The binder covers a largely helical face of large ribosomal subunit protein uL30, where a patch of methionine and tyrosine side chains lies between acidic stretches of helix and loop. The binder is an 88-residue minibinder. All structures here are computed, and every gain, loss or tie is likewise an estimate, not a measurement.

Target sequence: MHALVQLRGEVNMHTDIQDTLEMLNIHHVNHCTLVPETDAYRGMVAKVNDFVAFGEPSQETLETVLATRAEPLEGDADVDDEWVAEHTDYDDISGLAFALLSEETTLREQGLSPTLRLHPPRGGHDGVKHPVKEGGQLGKHDTEGIDDLLEAMR

Starting binder: HHEEIVKELESILEIFESGNYDEESFEKLQNAFKYIVNDEDLREFMNEQPELEFLFDPLEFLISKGPKERFVDIIINILKEIIKKFQQ

Predicted starting complex, target first:
Amino acid sequence: MHALVQLRGEVNMHTDIQDTLEMLNIHHVNHCTLVPETDAYRGMVAKVNDFVAFGEPSQETLETVLATRAEPLEGDADVDDEWVAEHTDYDDISGLAFALLSEETTLREQGLSPTLRLHPPRGGHDGVKHPVKEGGQLGKHDTEGIDDLLEAMR
Amino acid sequence: HHEEIVKELESILEIFESGNYDEESFEKLQNAFKYIVNDEDLREFMNEQPELEFLFDPLEFLISKGPKERFVDIIINILKEIIKKFQQ
């Protein structure tokens, strides 16, 4: 399971990329979604590669993102361990994060918004114009790289 | 019930993989996707398969927006994943 974050804005974005981001539940810069590692999703991620950062987060980083950024589909309650125990199939955020990483469930199935609205990266945007290979932040990250980004955006 | 929809999806997949698709092909695809997400038995089967459960959001998008040529590569991958699971 990968976390996927839109880092580049919509200026000069082709319609097929905009539609693909919408299909991924991404509507604005700094939105994050969780995507399974399937051929259908790899194809969608490939279309948006130049606009996003993605990678497999650690469980600890996903727990932090859920605790700070997860939202119910309906209402405005804070998502904490008590909310998760009451409204999902899991006992706490840790159990939910493990199940999400294992691709056993989705945010939507558990009554959560499939879109995680993140804070802009603390430390600025200097790397968002280039892929990771060229010292930027676009495209695929290893776990350490995506964890650092998500922690900066929590 | 699965055998009939699998045969239809395989026929649609062949059309799209060959590159010989037209407006009628996209209508046939859209109708097949509508059937799959709205049929009680097929929807329940998909909800029991984690890989297929992830496909509901892209399927709902394609049904609502209408499948188009710019989505053909995504459509092919979705069709392959659905057919694979329905044949198990």

Each variant is built on and compared with the incumbent, the best design so far.

## Variant 1: P50R/E53M

P50R/E53M makes the modelled interaction stronger and becomes the incumbent. In a binder loop, P50 only grazes the target's E103, whereas arginine forms a salt bridge with it. On helix 4, methionine replaces a glutamate close to the target's E109 and rests against E104 and T105. Both substitutions plausibly suit this acidic loop, though their effects cannot be separated.

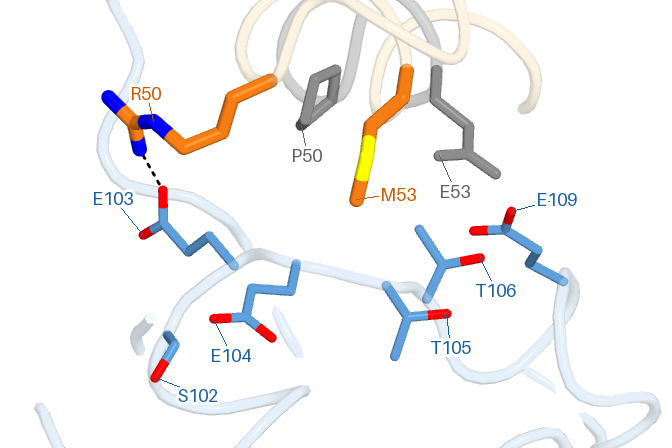
E53M and P50R near target residues E103 to T106 and E109, with old side chains gray, new ones orange and the target's residues blue. Only one of the repeated predictions is pictured each time, with dashes for its possible hydrogen bonds; a bond that most other predictions lack is treated as absent in the text.

## Variant 2: E51D/I78L

E51D/I78L is predicted to impair binding. The shorter aspartate in the binder's loop nearly loses the target's T38, and the bridge from binder R50 to target E103 disappears. Leucine on helix 5 makes fuller contact with the target's A40, apparently without compensating.

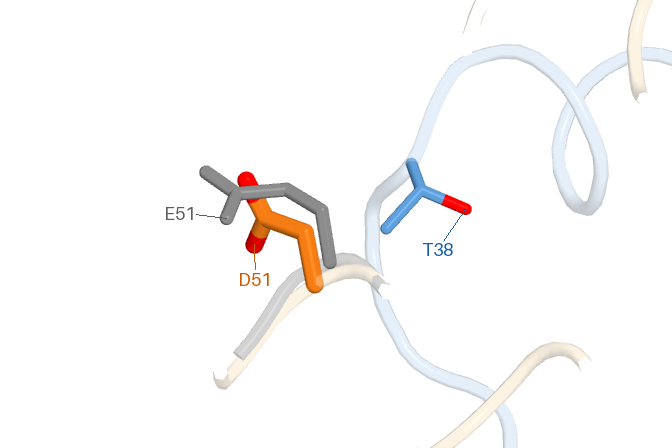
E51D beside the target's T38.

## Variant 3: N47K/R70S

With N47K/R70S the modelled interaction gets stronger, and both substitutions are kept. Binder position 47, on helix 3, has no steady contact before or after. In the loop, serine gives up arginine's salt bridge to the target's D19 but hydrogen-bonds to D16, while binder K68 takes over D19. This rearrangement may explain the gain, as may the added positive charge at 47.

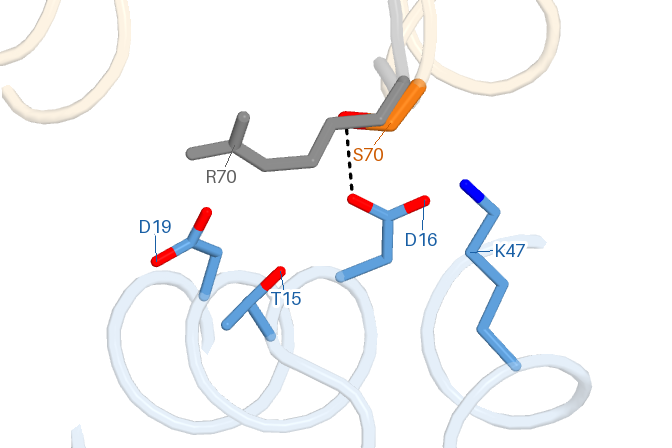
R70S with target residues D16, D19 and K47.

## Variant 4: L62F/F71Q

L62F/F71Q leaves predicted binding about level, so the incumbent stays. Both positions still touch the target's M23, but glutamine loses the old ring's contact with D19. Binder P58 also slips away from the target's M23 and Y41.

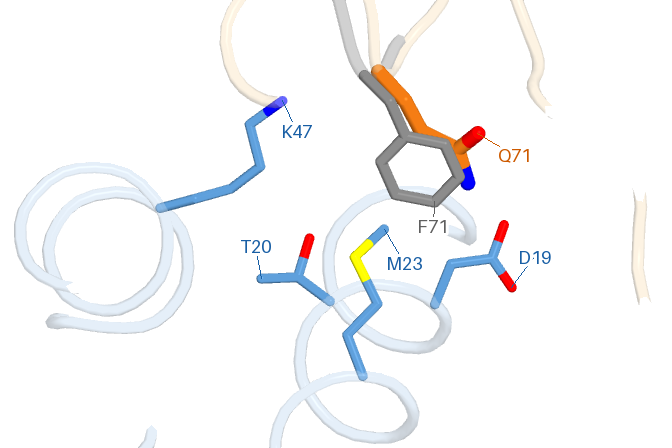
F71Q with target residues D19, T20, M23 and K47.

## Variant 5: M53D/E81F

The modelled interaction gets much weaker with M53D/E81F. Aspartate abandons the target's E104 to T106 and puts negative charge back near E109. On helix 5, phenylalanine touches the target's T38 and A40 but cannot make glutamate's hydrogen bonds to the D39 and A40 backbone. Either change could be costly.

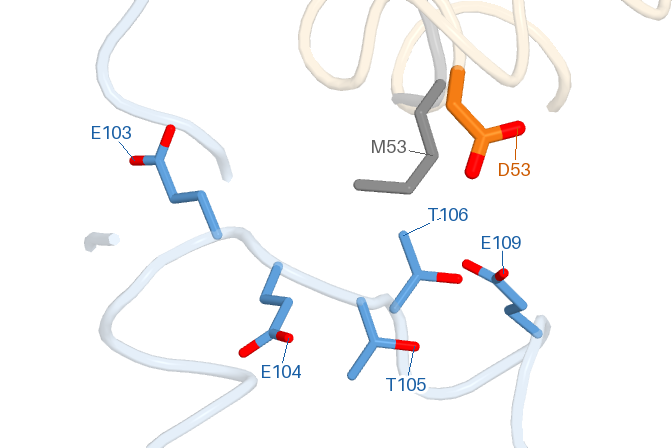
M53D with target residues E103 to T106 and E109.

## Variant 6: E51L/F61Y

E51L/F61Y is predicted to impair binding severely. Leucine loses the target's T38, and binder R50 loses its bridge to E103. Tyrosine on helix 4 keeps phenylalanine's contacts with the target's D19, E22 and M23 and adds a hydrogen bond to D19. Suspicion therefore leans toward position 51, though the contacts hardly explain so large a drop.

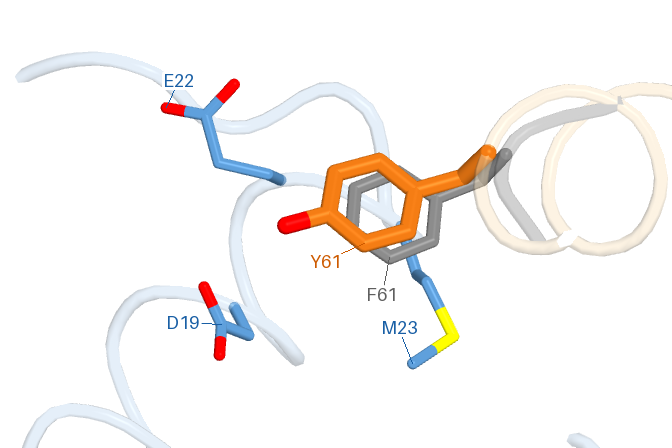
F61Y with target residues D19, E22 and M23.

## Variant 7: H1G/F54H/L62F

H1G/F54H/L62F strengthens the modelled interaction, giving a new incumbent. Binder position 1 stays off the interface. Histidine on helix 4 loses the target's M1 but keeps P36, Y41, E103 and T106, and its polar ring may suit this partly polar site. F62 touches the target's M23, as leucine did.

Elsewhere, binder K68 gains a bridge to the target's D16, and binder F71 and I74 reach K47 and G43 respectively. The contacts from binder R50's charge to target E103 and from binder E51 to target T38 lapse, so neither seems essential. No single substitution can be credited.

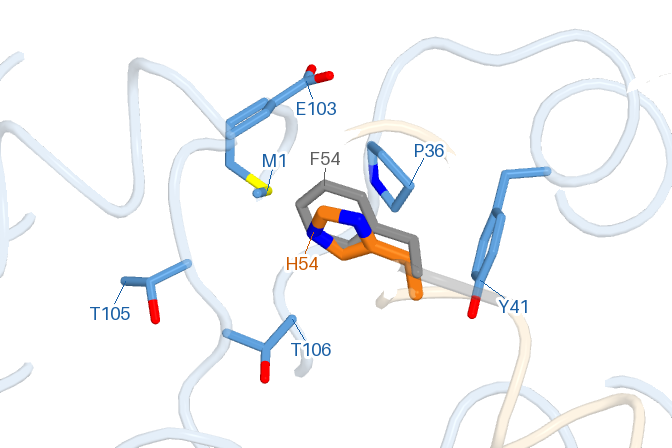
F54H with target residues M1, P36, Y41, E103 and T106.

## Variant 8: E60K/K84E

Predicted binding falls sharply with E60K/K84E. Neither charge reversal, on helices 4 and 5, touches the target steadily before or after. Binder R50 shifts from the target's E103 toward E109, and binder M53 loses E104 and T105. Any effect is presumably indirect.

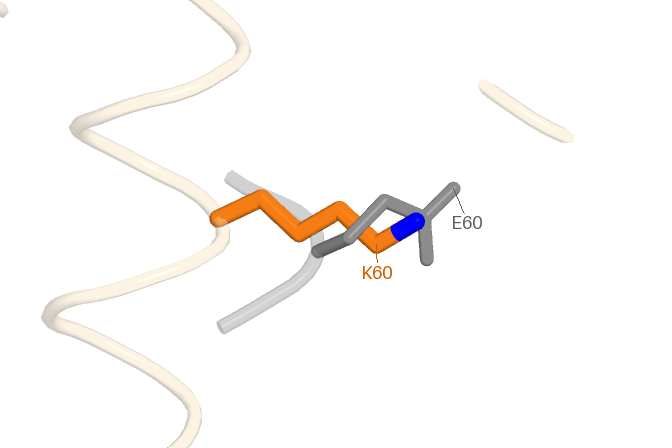
E60K, with the old binder laid onto the new pose and no target residue close enough to draw.

## Variant 9: K65R/N77I

K65R/N77I makes little difference to the modelled interaction and is not kept. Arginine on helix 4 retains lysine's salt bridge to the target's E22 and adds one to D19. Isoleucine on helix 5 lies against the target's D39 and A40, as asparagine does. An extra salt bridge need not bring a net gain.

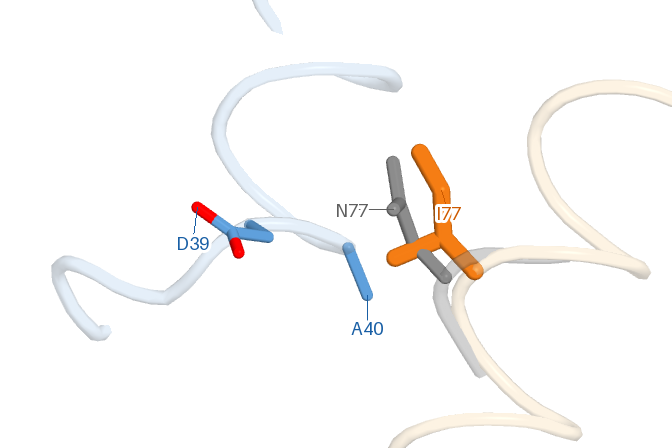
N77I with target residues D39 and A40.

## Variant 10: K47Q/P58E

K47Q/P58E greatly weakens the modelled interaction, and the binder can no longer be placed reliably. In the incumbent, binder K47 only brushes the target's E109, while binder P58 nestles among M23, Y41 and M44. Forcing a charge into that hydrophobic patch is the likelier cause.

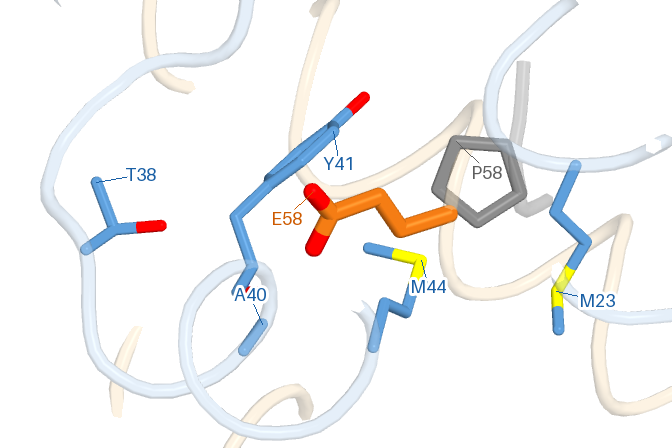
P58E, laid onto the earlier design's pose, with target residues M23, Y41 and M44.

## Variant 11: L55F/I78L

Predicted binding is essentially unchanged by L55F/I78L, which is set aside. Both original side chains merely skim the target. Phenylalanine on helix 4 now meets the target's T38 and Y41, and leucine meets A40, but the added contact brings no evident benefit.

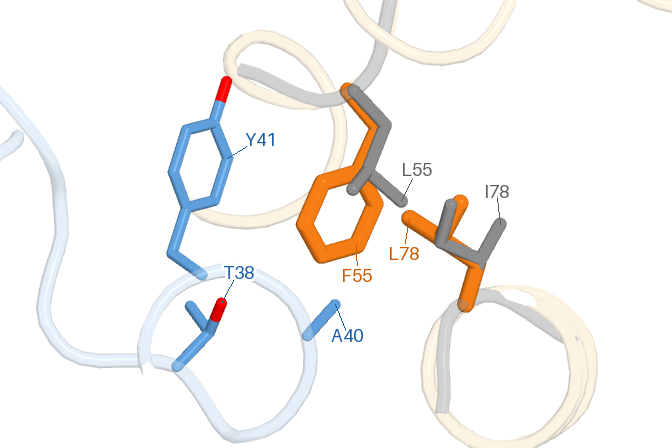
L55F and I78L with target residues T38, A40 and Y41.

## Variant 12: P58Y/F61N

P58Y/F61N is predicted to impair binding greatly. Tyrosine keeps the target's M23 and M44 but loses Y41. Asparagine hydrogen-bonds to the target's N25 and M23 backbone, yet no longer covers D19 and E22. Binder K68 and S70 also lose their bonds to the target's D16. The new polar bonds seem a poor exchange for the original fit.

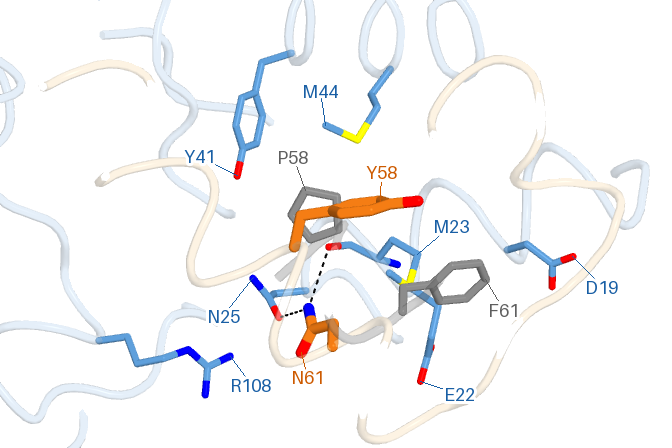
P58Y and F61N with target residues D19, E22, M23, N25, Y41 and M44.

## Variant 13: M53L/F61Y

With M53L/F61Y the modelled interaction holds about steady, and the incumbent remains. Leucine keeps the target's T105 and T106 but loses E104; tyrosine keeps E22 and M23 but loses D19. Tyrosine thus appears tolerable at 61, which further implicates E51L in variant 6.

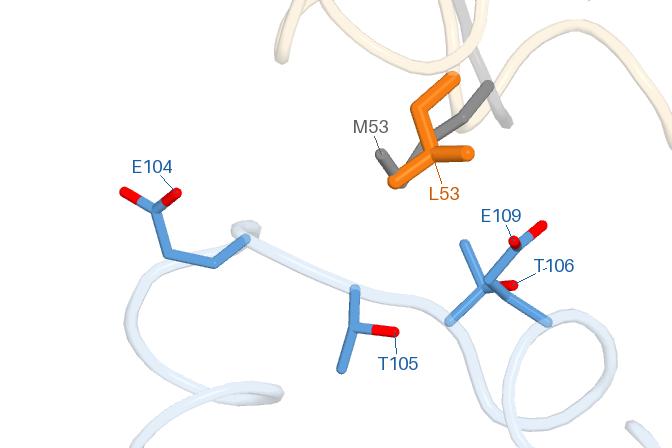
M53L with target residues E104, T105, T106 and E109.

## Variant 14: F61A/I78R

F61A/I78R makes the modelled interaction far weaker, leaving the binder's placement uncertain. Alanine removes the ring that covers the target's D19, E22 and M23, and arginine introduces a bulky charge where isoleucine grazes A40. Either may be responsible.

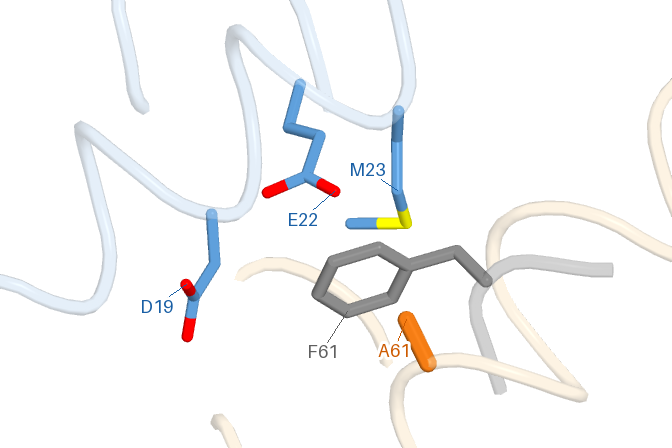
F61A, laid onto the earlier design's pose, with target residues D19, E22 and M23.

## Variant 15: F71H/E81I

F71H/E81I is predicted to impair binding. Histidine keeps the target's M23 but loses D19 and K47. Isoleucine touches the target's D39 and A40 without glutamate's hydrogen bonds, and binder D57 loses its bond to N25. Since glutamine was tolerated at 71 in variant 4, position 81 is the stronger suspect.

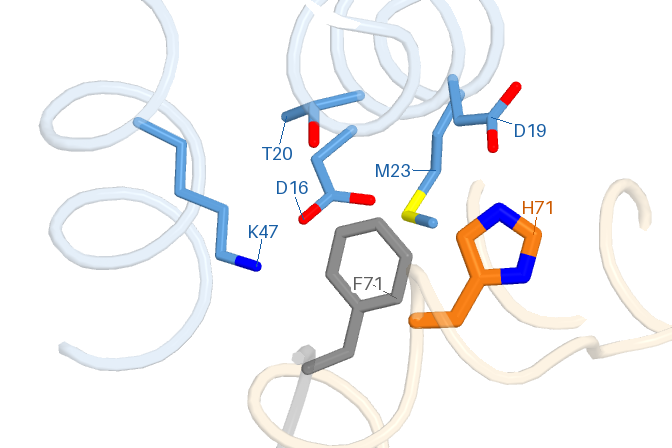
F71H with target residues D19, M23 and K47.

## Variant 16: E23D/K28D/F56L

The modelled interaction weakens greatly with E23D/K28D/F56L. None of these binder positions, on helices 2 and 4, has steady target contact before or after. Binder R50 and M53 shift as in variant 8. Altered folding or overall charge could be involved, but the contacts do not establish a cause.

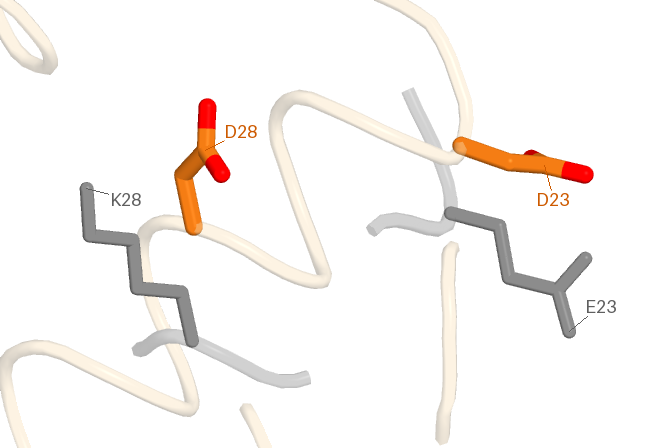
E23D and K28D, with no target residue close enough to draw.

## The resulting design

The best design is variant 7, carrying H1G/N47K/P50R/E53M/F54H/L62F/R70S. Its modelled interaction is much stronger than the starting binder's, and its interface is predicted with confidence.

Final binder: GHEEIVKELESILEIFESGNYDEESFEKLQNAFKYIVNDEDLREFMKEQRELMHLFDPLEFFISKGPKESFVDIIINILKEIIKKFQQ

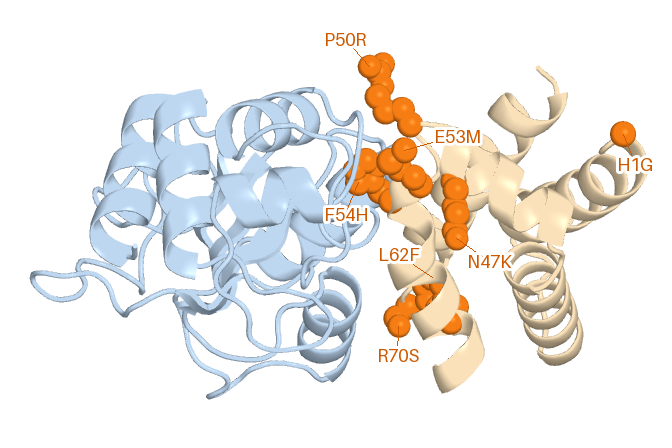
The whole final complex, with the target pale blue, the binder pale orange and side chains that differ from the start as orange spheres.

## What the predictions favor

At the center, the predictions favor nonpolar cover for the target's M23, Y41 and M44, supplied by binder P58, F61, F62, F71 and I74. Position 58 fares best as compact proline, and 61 as an aromatic ring. Histidine or phenylalanine at 54 fits beside the target's P36 and Y41.

Around this core, they favor positive or uncharged partners for the acidic stretches. Binder K65, K68 and S70 engage the target's D16, D19 and E22, while R50 and a methionine or leucine at 53 line its E103 to T106 loop. Binder acids are worth keeping where they have partners: D57 with the target's N25 and R108, and E81 with the D39 and A40 backbone.

With the caveat that substitutions were tried in groups, the predictions argue against acids at binder positions 53 and 58, bulk at 58, small side chains at 61, hydrophobic ones at 81, and aspartate or leucine at 51. Positions away from the interface also deserve care, since changes there can accompany large predicted losses.